# Side-chain preferences at a nanobody–peptidase interface

The target was a peptidase from Xanthomonadaceae, with the sequence: MALTYAEILNEQGTREAGQRAQAMLRPLLSQSGNDPVFQQRYARASELAGDSVRASEAYAEAAFLSGRPEQSLMQLQALKRNPALDYVGRARVDARIEAITPTVLELRRQGVQDPDLDRR

The starting binder, a nanobody numbered sequentially rather than by an antibody scheme, was: QVQLQESGGGLVEAGGSLRLSCLGSGLTFSIIGNGWFRQAPGKEREFVASIKRSDGSTNYADSVKGRFTISRDNAKNTVYLQMSSLKPEDTAVYYCAGFTSRFGEVWGQGTQVTVSS

This is the structural model for those sequences.
């Protein structure tokens, strides 16, 4: 129900609709945050709302949940250079980087690359 | 759920020492990094110190390096901030924070530290 309503709001493409969708989805992160579709809708809502930090976090999480952990890591590292990220946000992002880095390093050691975005 | 509670704040003379404690309860295994932050009246909240659960590595704001030490006792679910050589500029409400593996953050209610001249 909430995810479908957020999709409708996001399709309106306005800041106000994005703010409403973001506010509706944010409390559901603890129970629905393992769903890449949820993260994608939350990322889009955050982007429309002008919340570039939360948008970037959610897009990186959607990438990780969709089997693209190297893309997720790169997006988080780029986010750390975003001037909108305050020190609390940096600590939050650093914790996520620490959590996923072993997965990315192990895949690199095995020669495994993200699907769909591989280059020579 | 995780809850954090600070203690150990108070009034202390300049040059003195104080130890803050941050007791975690609930699902504390979900916390993979801890930090201390502070906010003086009329100022933005600022970073003080952080510690990683995985390897115990620490980081400090330049203003407190050499004077403050963060540590963690996993058996007691407690994070500490040992403050020494305190200055009036250290006067603030000190907040304990915990960060989870998926962008979660948990905050205590804060404890007042007042450093008199």
């Amino acid at each position: 129900m909430a995810l479908t309503y957020a999709e409708i709001l996001n399709e309106q493409g306005t800041r106000e609709a994005g703010q409403r969708a973001q506010a509706m989805l944010r409390p559901l992160l603890s129970q629905s945050g393992n769903d890449p579709v949820f993260q994608q809708r939350y990322a889009r809502a955050s982007e429309l709302a002008g919340d570039s930090v939360r948008a970037s976090e959610a897009y990186a999480e959607a990438a990780f949940l969709s089997g693209r952990p190297e893309q997720s890591l790169m997006q988080l590292q780029a986010l750390k250079r975003n001037p909108a990220l305050d020190y609390v946000g940096r600590a939050r992002v650093d914790a996520r980087i620490e959590a996923i880095t072993p997965t990315v390093l192990e895949l690199r050691r095995q020669g495994v690359q993200d699907p769909d975005l591989d280059r020579r | 759920q995780v809850q954090l509670q600070e203690s150990g704040g108070g009034l202390v003379e300049a040059g003195g020492s104080l130890r803050l404690s941050c007791l975690g309860s609930g699902l504390t295994f979900s916390i993979i990094g801890n930090g201390w932050f502070r906010q003086a009246p009329g100022k933005e909240r600022e970073f003080v110190a952080s510690i990683k659960r995985s390897d115990g590595s620490t980081n400090y704001a330049d203003s407190v390096k050499g004077r403050f030490t963060i540590s963690r006792d996993n058996a007691k679910n407690t994070v500490y901030l040992q403050m020494s050589s305190l200055k009036p500029e250290d006067t603030a409400v000190y907040y304990c924070a915990g960060f989870t593996s998926r962008f979660g953050e948990v905050w205590g209610q804060g404890t007042q530290v007042t450093v008199s001249s």

All structures and outcomes were computed rather than measured, so every statement about binding is a prediction drawn from a modelled interface.

## The CDR3 loop

The first mutant, with proline in place of Glu105 in the binder's CDR3, was predicted to destabilize the complex severely. The glutamate had formed a salt bridge with target Arg92, whereas the mutant could not be placed reliably on the target. Proline removes the charge and restricts the backbone, and either effect could have been responsible. The starting design remained the incumbent, the best design so far and the parent of the next mutant.

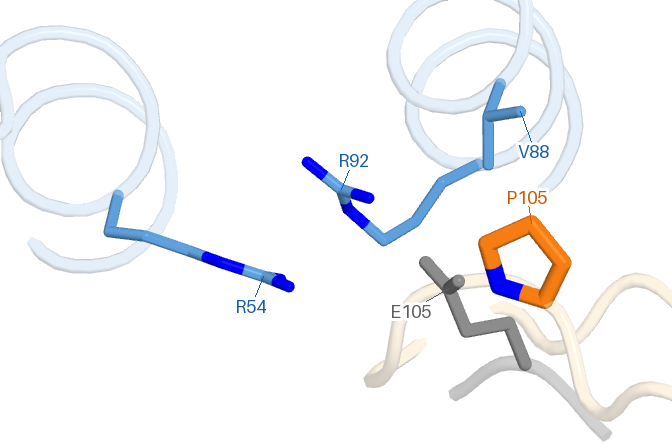
Proline (orange) in place of binder Glu105 (gray) is shown with the mutant laid onto the earlier design's pose, beside target Arg54, Val88 and Arg92 (blue). Each close-up shows one of several predicted models, with close polar atoms joined by dashes; the text follows the consensus of the predictions, so the two can differ.

With aspartate in place of Glu105, the modelled interface deteriorated. The salt bridge to target Arg92 gave way to marginal contact with that residue and with target Val88. Aspartate retains the negative charge but is one methylene shorter, which suggests that the acid needed the full reach of glutamate to pair with the arginine. Glu105 was kept.

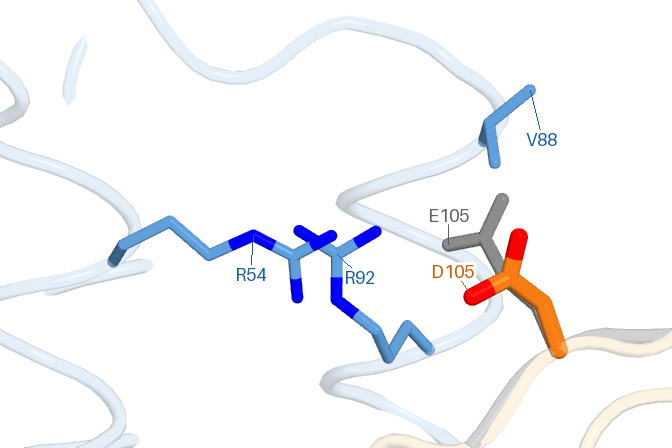
Aspartate in place of binder Glu105 is shown with target Arg54, Val88 and Arg92.

Leucine in place of Phe99, also in CDR3, scored far below the incumbent. The phenyl ring had rested against Ala91 and Arg92 on a target helix, and no dependable binding geometry emerged without it. Since leucine is also hydrophobic, the ring's size and flat face probably mattered as well as its nonpolar character. The change was discarded.

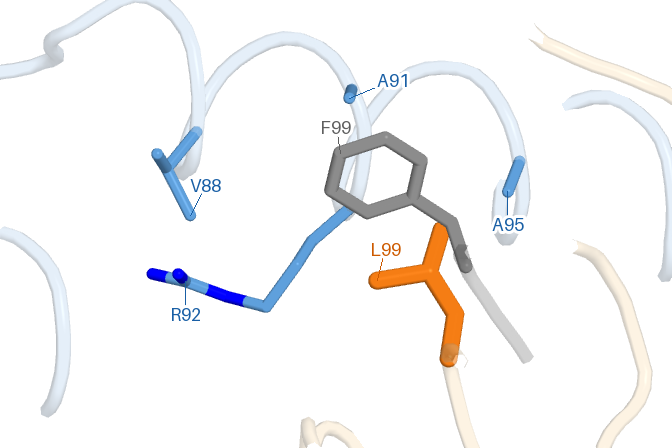
Leucine in place of binder Phe99 is shown with target Val88, Ala91, Arg92 and Ala95.

Glutamine in place of Arg102 left predicted binding essentially unchanged. This CDR3 arginine had made a hydrogen bond to Asn34 in a target loop and a salt bridge with target Glu61, while lying near the like charge of target Arg96. Glutamine formed hydrogen bonds to both Asn34 and Glu61. Relief of the repulsion may have offset the lost salt bridge, but with no net gain the incumbent stood.

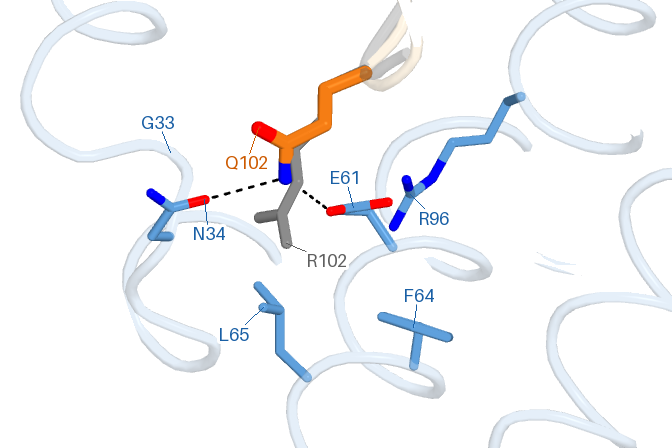
Glutamine in place of binder Arg102 is shown with target residues including Asn34, Glu61 and Arg96.

Tyrosine in place of Phe103 was predicted to weaken binding greatly. The CDR3 phenylalanine had been nestled among target Glu57, Glu61, Leu76, Arg92 and Arg96, but the mutant's position on the target was uncertain. Although most of these neighbours are charged, their side chains have hydrocarbon stems that can line a nonpolar pocket. The added hydroxyl may have lacked room there or been costly to bury, and it was not carried forward.

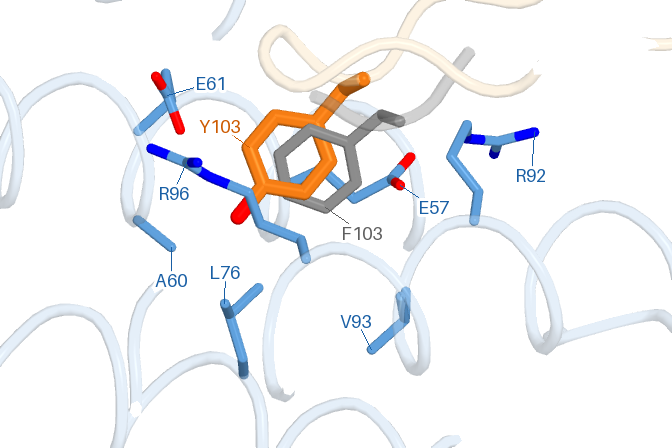
Tyrosine in place of binder Phe103 is shown with target residues including Glu57, Glu61, Leu76, Arg92 and Arg96.

## CDR1 beside the target helix

The modelled interface improved with arginine in place of Ile32 in CDR1. Isoleucine had lain against target Ala95 and Ala99, and arginine preserved those contacts while extending to target Glu98. Its long stem could plausibly cover the alanines while bringing a positive charge near the acid, although the new contact appeared as packing and not as a salt bridge. This mutant became the incumbent.

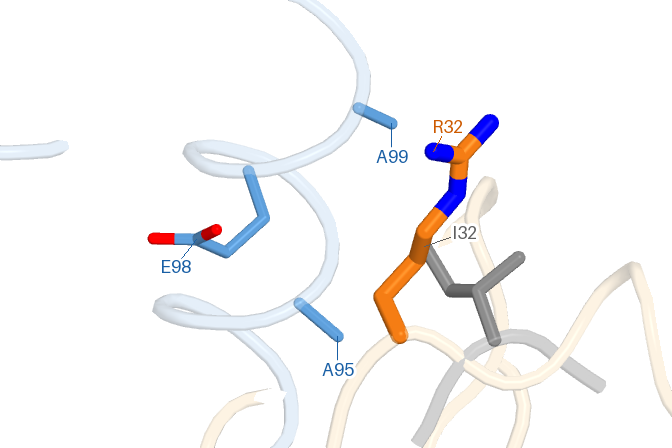
Arginine in place of binder Ile32 is shown with target Ala95, Glu98 and Ala99.

## Packing and polar contacts in CDR3

On the Arg32 background, glutamate in place of Phe99 was predicted to destabilize the complex strongly. The ring's packing against target Ala91 and Arg92 had no counterpart that could be modelled with confidence. An acid might seem a natural partner for Arg92, but the result suggests that this site called for a broad nonpolar surface instead. The incumbent was retained.

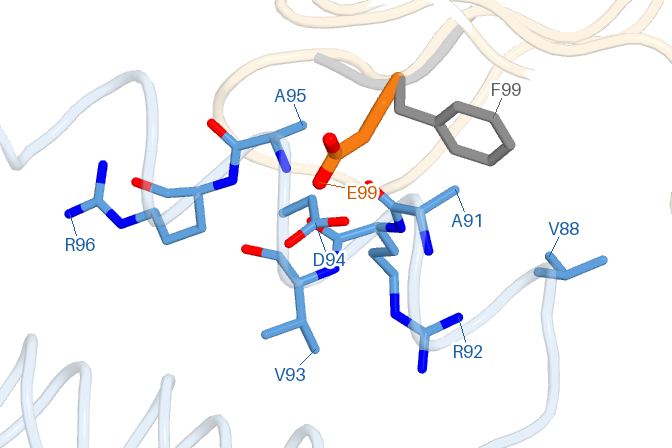
Glutamate in place of binder Phe99 is shown with the mutant laid onto the earlier design's pose, near target Val88, Ala91, Arg92 and Ala95.

Methionine in place of Phe99 scored far below the incumbent. Again the ring that had covered target Ala91 and Arg92 was gone, and the model settled on no trustworthy arrangement. Methionine can adapt to many hydrophobic sites, but its flexible chain was apparently a poor substitute for a rigid ring here. Phe99 stayed.

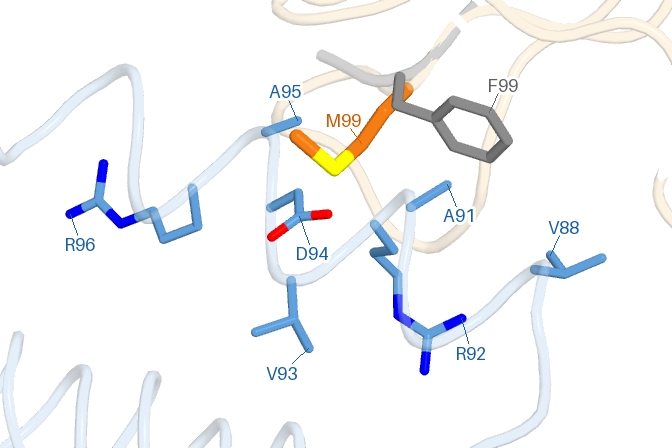
Methionine in place of binder Phe99 is shown with the mutant superimposed on the earlier design's pose, near target Val88, Ala91, Arg92 and Ala95.

With isoleucine in place of Phe103, the modelled interface deteriorated sharply. Isoleucine still met target Glu57, Arg92 and Arg96 but no longer reached Glu61 or Leu76. Elsewhere, binder Ser50 and Asn59 gained hydrogen bonds to target Tyr87, and binder Glu105 came against target Val88, yet these additions did not compensate. A side chain that branches right beside the backbone may have fitted the pocket poorly. The mutant was set aside.

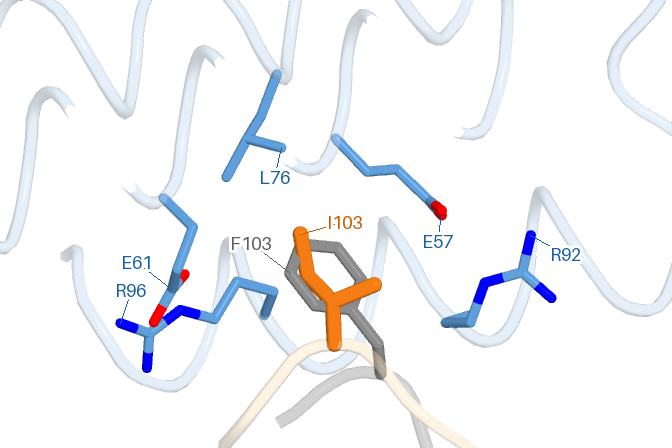
Isoleucine in place of binder Phe103 is shown with target Glu57, Glu61, Leu76, Arg92 and Arg96.

Serine in place of Arg102 was predicted to weaken binding. The hydrogen bond to target Asn34 and the salt bridge with target Glu61 both disappeared, leaving only a glancing contact with target Arg96. Neutral glutamine had been tolerated here, so serine's inability to reach these polar partners was a likelier cause than its lack of charge. The arginine was retained.

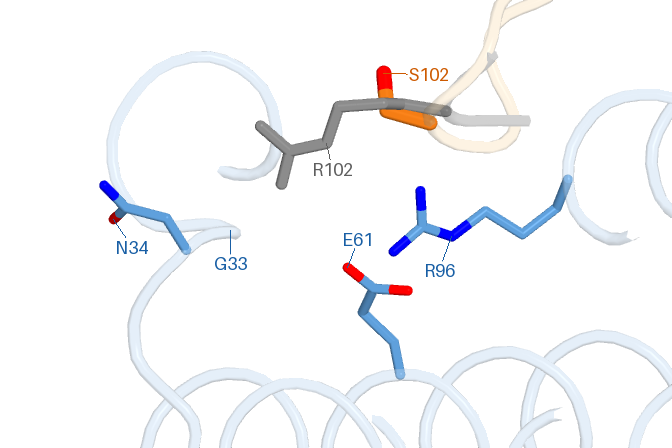
Serine in place of binder Arg102 is shown with target Gly33, Asn34, Glu61 and Arg96.

## The CDR2 loop

A mutant with glutamine in place of Asn59 scored about level with the incumbent. Both amides merely grazed target Tyr87, so the extra methylene in CDR2 seemed to offer little. A salt bridge appeared elsewhere, between binder Glu105 and target Arg54, but it brought no evident overall benefit and the change was not adopted.

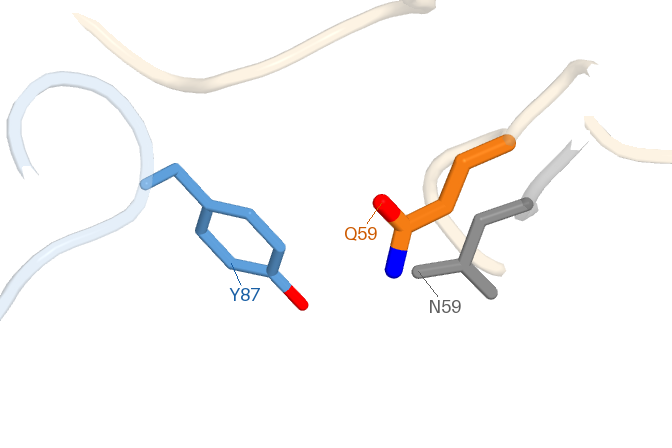
Glutamine in place of binder Asn59 is shown with target Tyr87.

Asparagine in place of Ser54 made little difference to the predicted stability of the complex. The serine had formed a hydrogen bond to target Glu98, whereas asparagine simply rested against that residue. One modest interaction had apparently been exchanged for another of similar worth, and Ser54 remained.

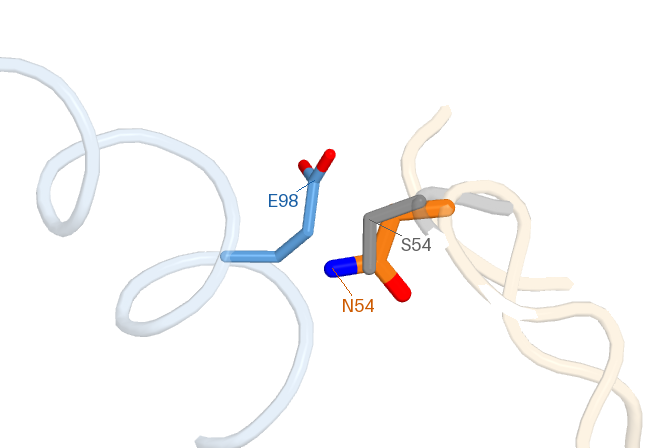
Asparagine in place of binder Ser54 is shown with target Glu98.

## CDR1 and CDR3 along the target helix

Tyrosine in place of Phe99 was predicted to destabilize the complex severely. Where phenylalanine had lain on target Ala91 and Arg92, the mutant yielded no credible bound structure. Aromatic character was therefore insufficient, perhaps because the hydroxyl crowded the helix or was buried without a partner. Together with leucine, glutamate and methionine, this result pointed to a site closely matched to an unsubstituted phenyl ring, which was kept.

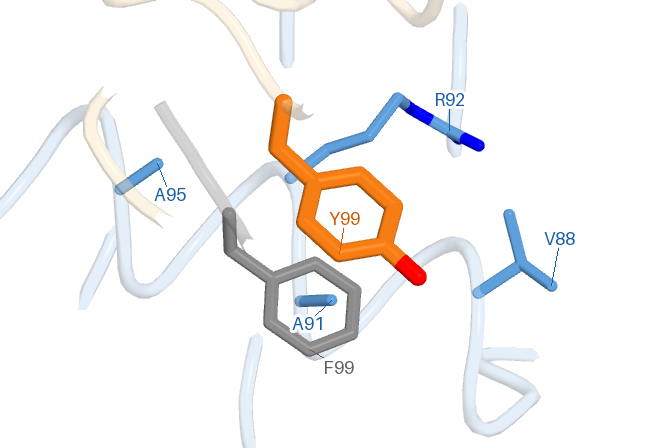
Tyrosine in place of binder Phe99 is shown with target Val88, Ala91, Arg92 and Ala95.

Isoleucine in place of Gly33 in the binder's CDR1 was predicted to strengthen binding. Glycine had made no persistent contact with the target, whereas isoleucine settled against target Asp94 and Ala95. Binder Lys52 in CDR2 also gained a salt bridge with target Glu98. The new side chain probably filled vacant space over the helix, where a small alanine allows close approach. The mutant, now carrying Arg32 and Ile33, became the incumbent.

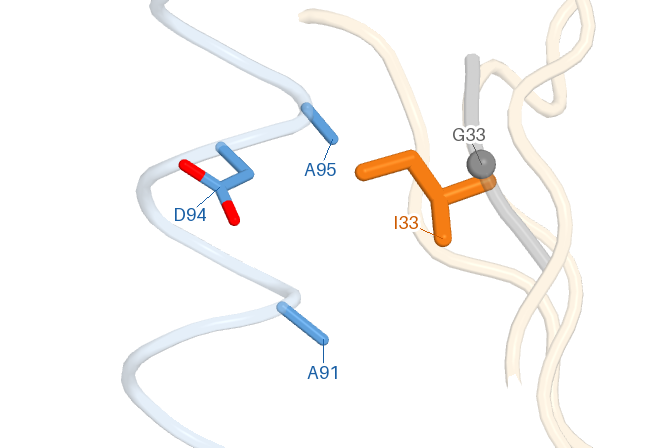
Isoleucine in place of binder Gly33 is shown with target Ala91, Asp94 and Ala95.

With tryptophan in place of Ser101 in CDR3, the design scored below the incumbent. The backbone hydrogen bond to target Arg96 survived, and the indole reached target Ala99, but binder Arg32 lost its own contact with that alanine. The large ring thus appeared to compete with CDR1 for surface that was already covered, and it was not kept.

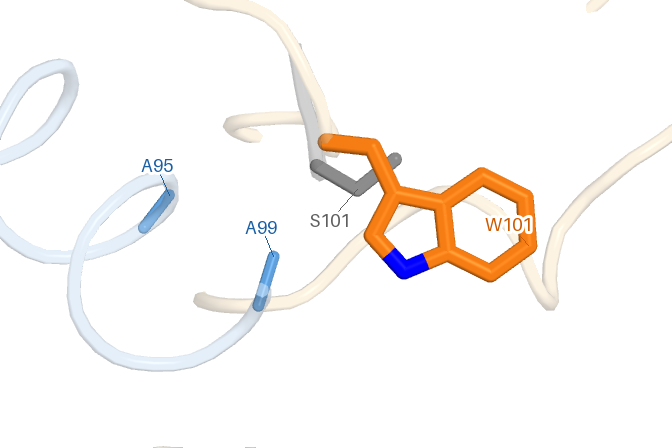
Tryptophan in place of binder Ser101 is shown with target Ala95 and Ala99.

The modelled interface held roughly steady with valine in place of Ile33. Valine preserved the packing against target Asp94 and Ala95, although the salt bridge between binder Lys52 and target Glu98 was lost. This suggested that the earlier gain over glycine owed more to filling the space than to that salt bridge. The incumbent kept its isoleucine.

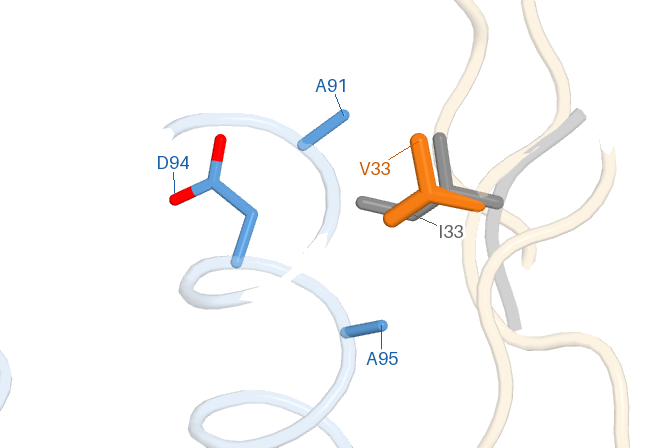
Valine in place of binder Ile33 is shown with target Ala91, Asp94 and Ala95.

## CDR3 around target Arg96

Phenylalanine in place of Arg102 was predicted to weaken binding greatly. In the incumbent, the arginine had made hydrogen bonds to target Asn34 and the backbone of target Gly33, as well as its salt bridge with target Glu61. Phenylalanine only leaned against target Arg96, and binder Glu105 lost its packing against target Arg92. Removing the like charge near Arg96 apparently could not repay the loss of the polar network, and the mutant was discarded.

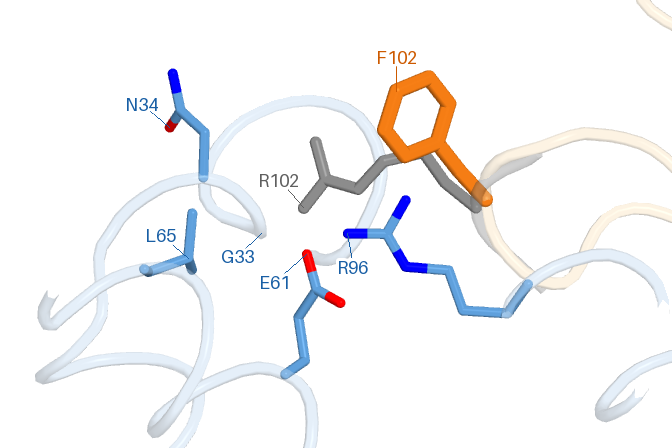
Phenylalanine in place of binder Arg102 is shown with target Gly33, Asn34, Glu61, Leu65 and Arg96.

Tyrosine in place of Ser101 caused the modelled interface to deteriorate. The backbone hydrogen bond to target Arg96 persisted, and binder Ser54 gained a backbone hydrogen bond to target Glu98. However, binder Arg32 parted from target Ala99, and binder Lys52 lost its salt bridge with Glu98. As with tryptophan, bulk at this position seemed to disturb the neighbouring loops, and the serine was retained.

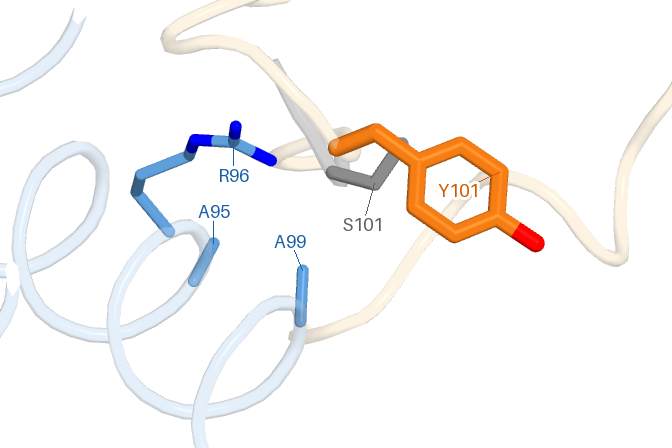
Tyrosine in place of binder Ser101 is shown with target Ala95, Arg96 and Ala99.

Leucine in place of Phe103 was predicted to stabilize the complex. It gave up the contact with target Leu76 but still met target Glu57, Arg92, Arg96 and, unlike isoleucine, Glu61. Binder Glu105 gained a salt bridge with target Arg54 while losing its packing against Arg92, and binder Ser54 came against target Glu98 as the salt bridge from binder Lys52 was lost. Leucine branches one carbon farther from the backbone than isoleucine does, which may have let it follow the path of phenylalanine with less bulk. The contacts alone did not establish why it surpassed the ring. This mutant became the incumbent.

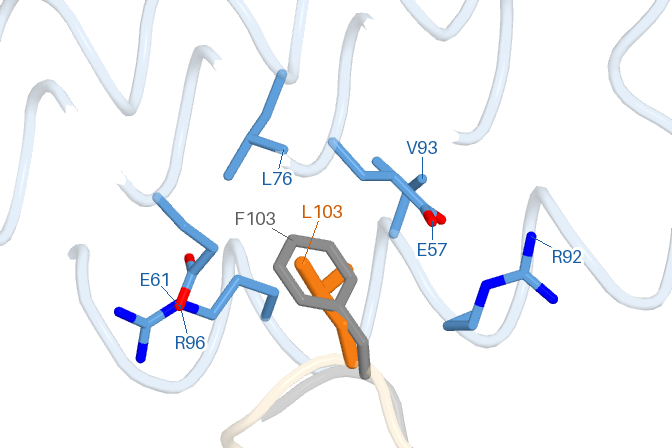
Leucine in place of binder Phe103 is shown with target Glu57, Glu61, Leu76, Arg92, Val93 and Arg96.

## The interface as a whole

The best design combined arginine in place of Ile32, isoleucine in place of Gly33 and leucine in place of Phe103. It scored far above the starting nanobody, and its interface was modelled with confidence.

Its sequence was: QVQLQESGGGLVEAGGSLRLSCLGSGLTFSIRINGWFRQAPGKEREFVASIKRSDGSTNYADSVKGRFTISRDNAKNTVYLQMSSLKPEDTAVYYCAGFTSRLGEVWGQGTQVTVSS

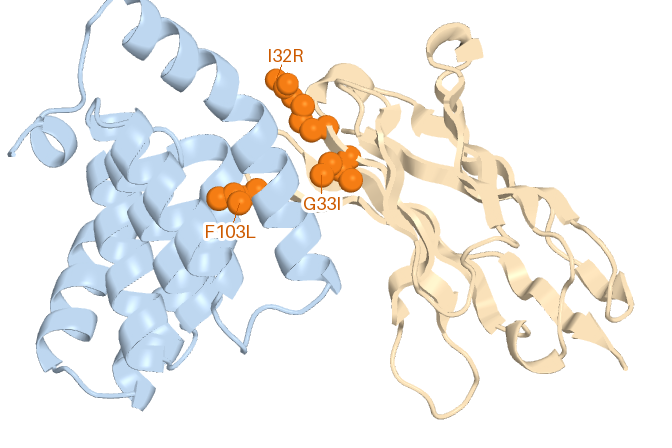
The whole final complex is shown with the target in pale blue, the binder in pale orange and the side chains that differ from the start as orange spheres.

The predictions favored a binder anchored by CDR3, with phenylalanine at position 99 against target Val88, Ala91 and Arg92, and leucine at position 103 among target Glu57, Glu61, Arg92 and Arg96. Around this core they favored polar side chains with sufficient reach: arginine or glutamine at binder position 102 for target Asn34 and Glu61, and glutamate at position 105 for target Arg54 and Arg92. In CDR1 they favored covering the target helix from Asp94 to Ala99, with arginine at position 32 and isoleucine or valine at position 33. CDR2 positions 54 and 59 tolerated the conservative changes tried. The binder's framework also took part, with Phe37 and Trp107 against target Val88 and Phe47 against target Tyr87, although these residues were never varied.

The predictions disfavored every replacement tried for binder Phe99, large aromatics at position 101, serine or phenylalanine at 102, tyrosine or isoleucine at 103, and proline or aspartate at 105. Chemical similarity was an unreliable guide in CDR3, where an added hydroxyl, a missing methylene or a shifted branch was enough to weaken predicted binding.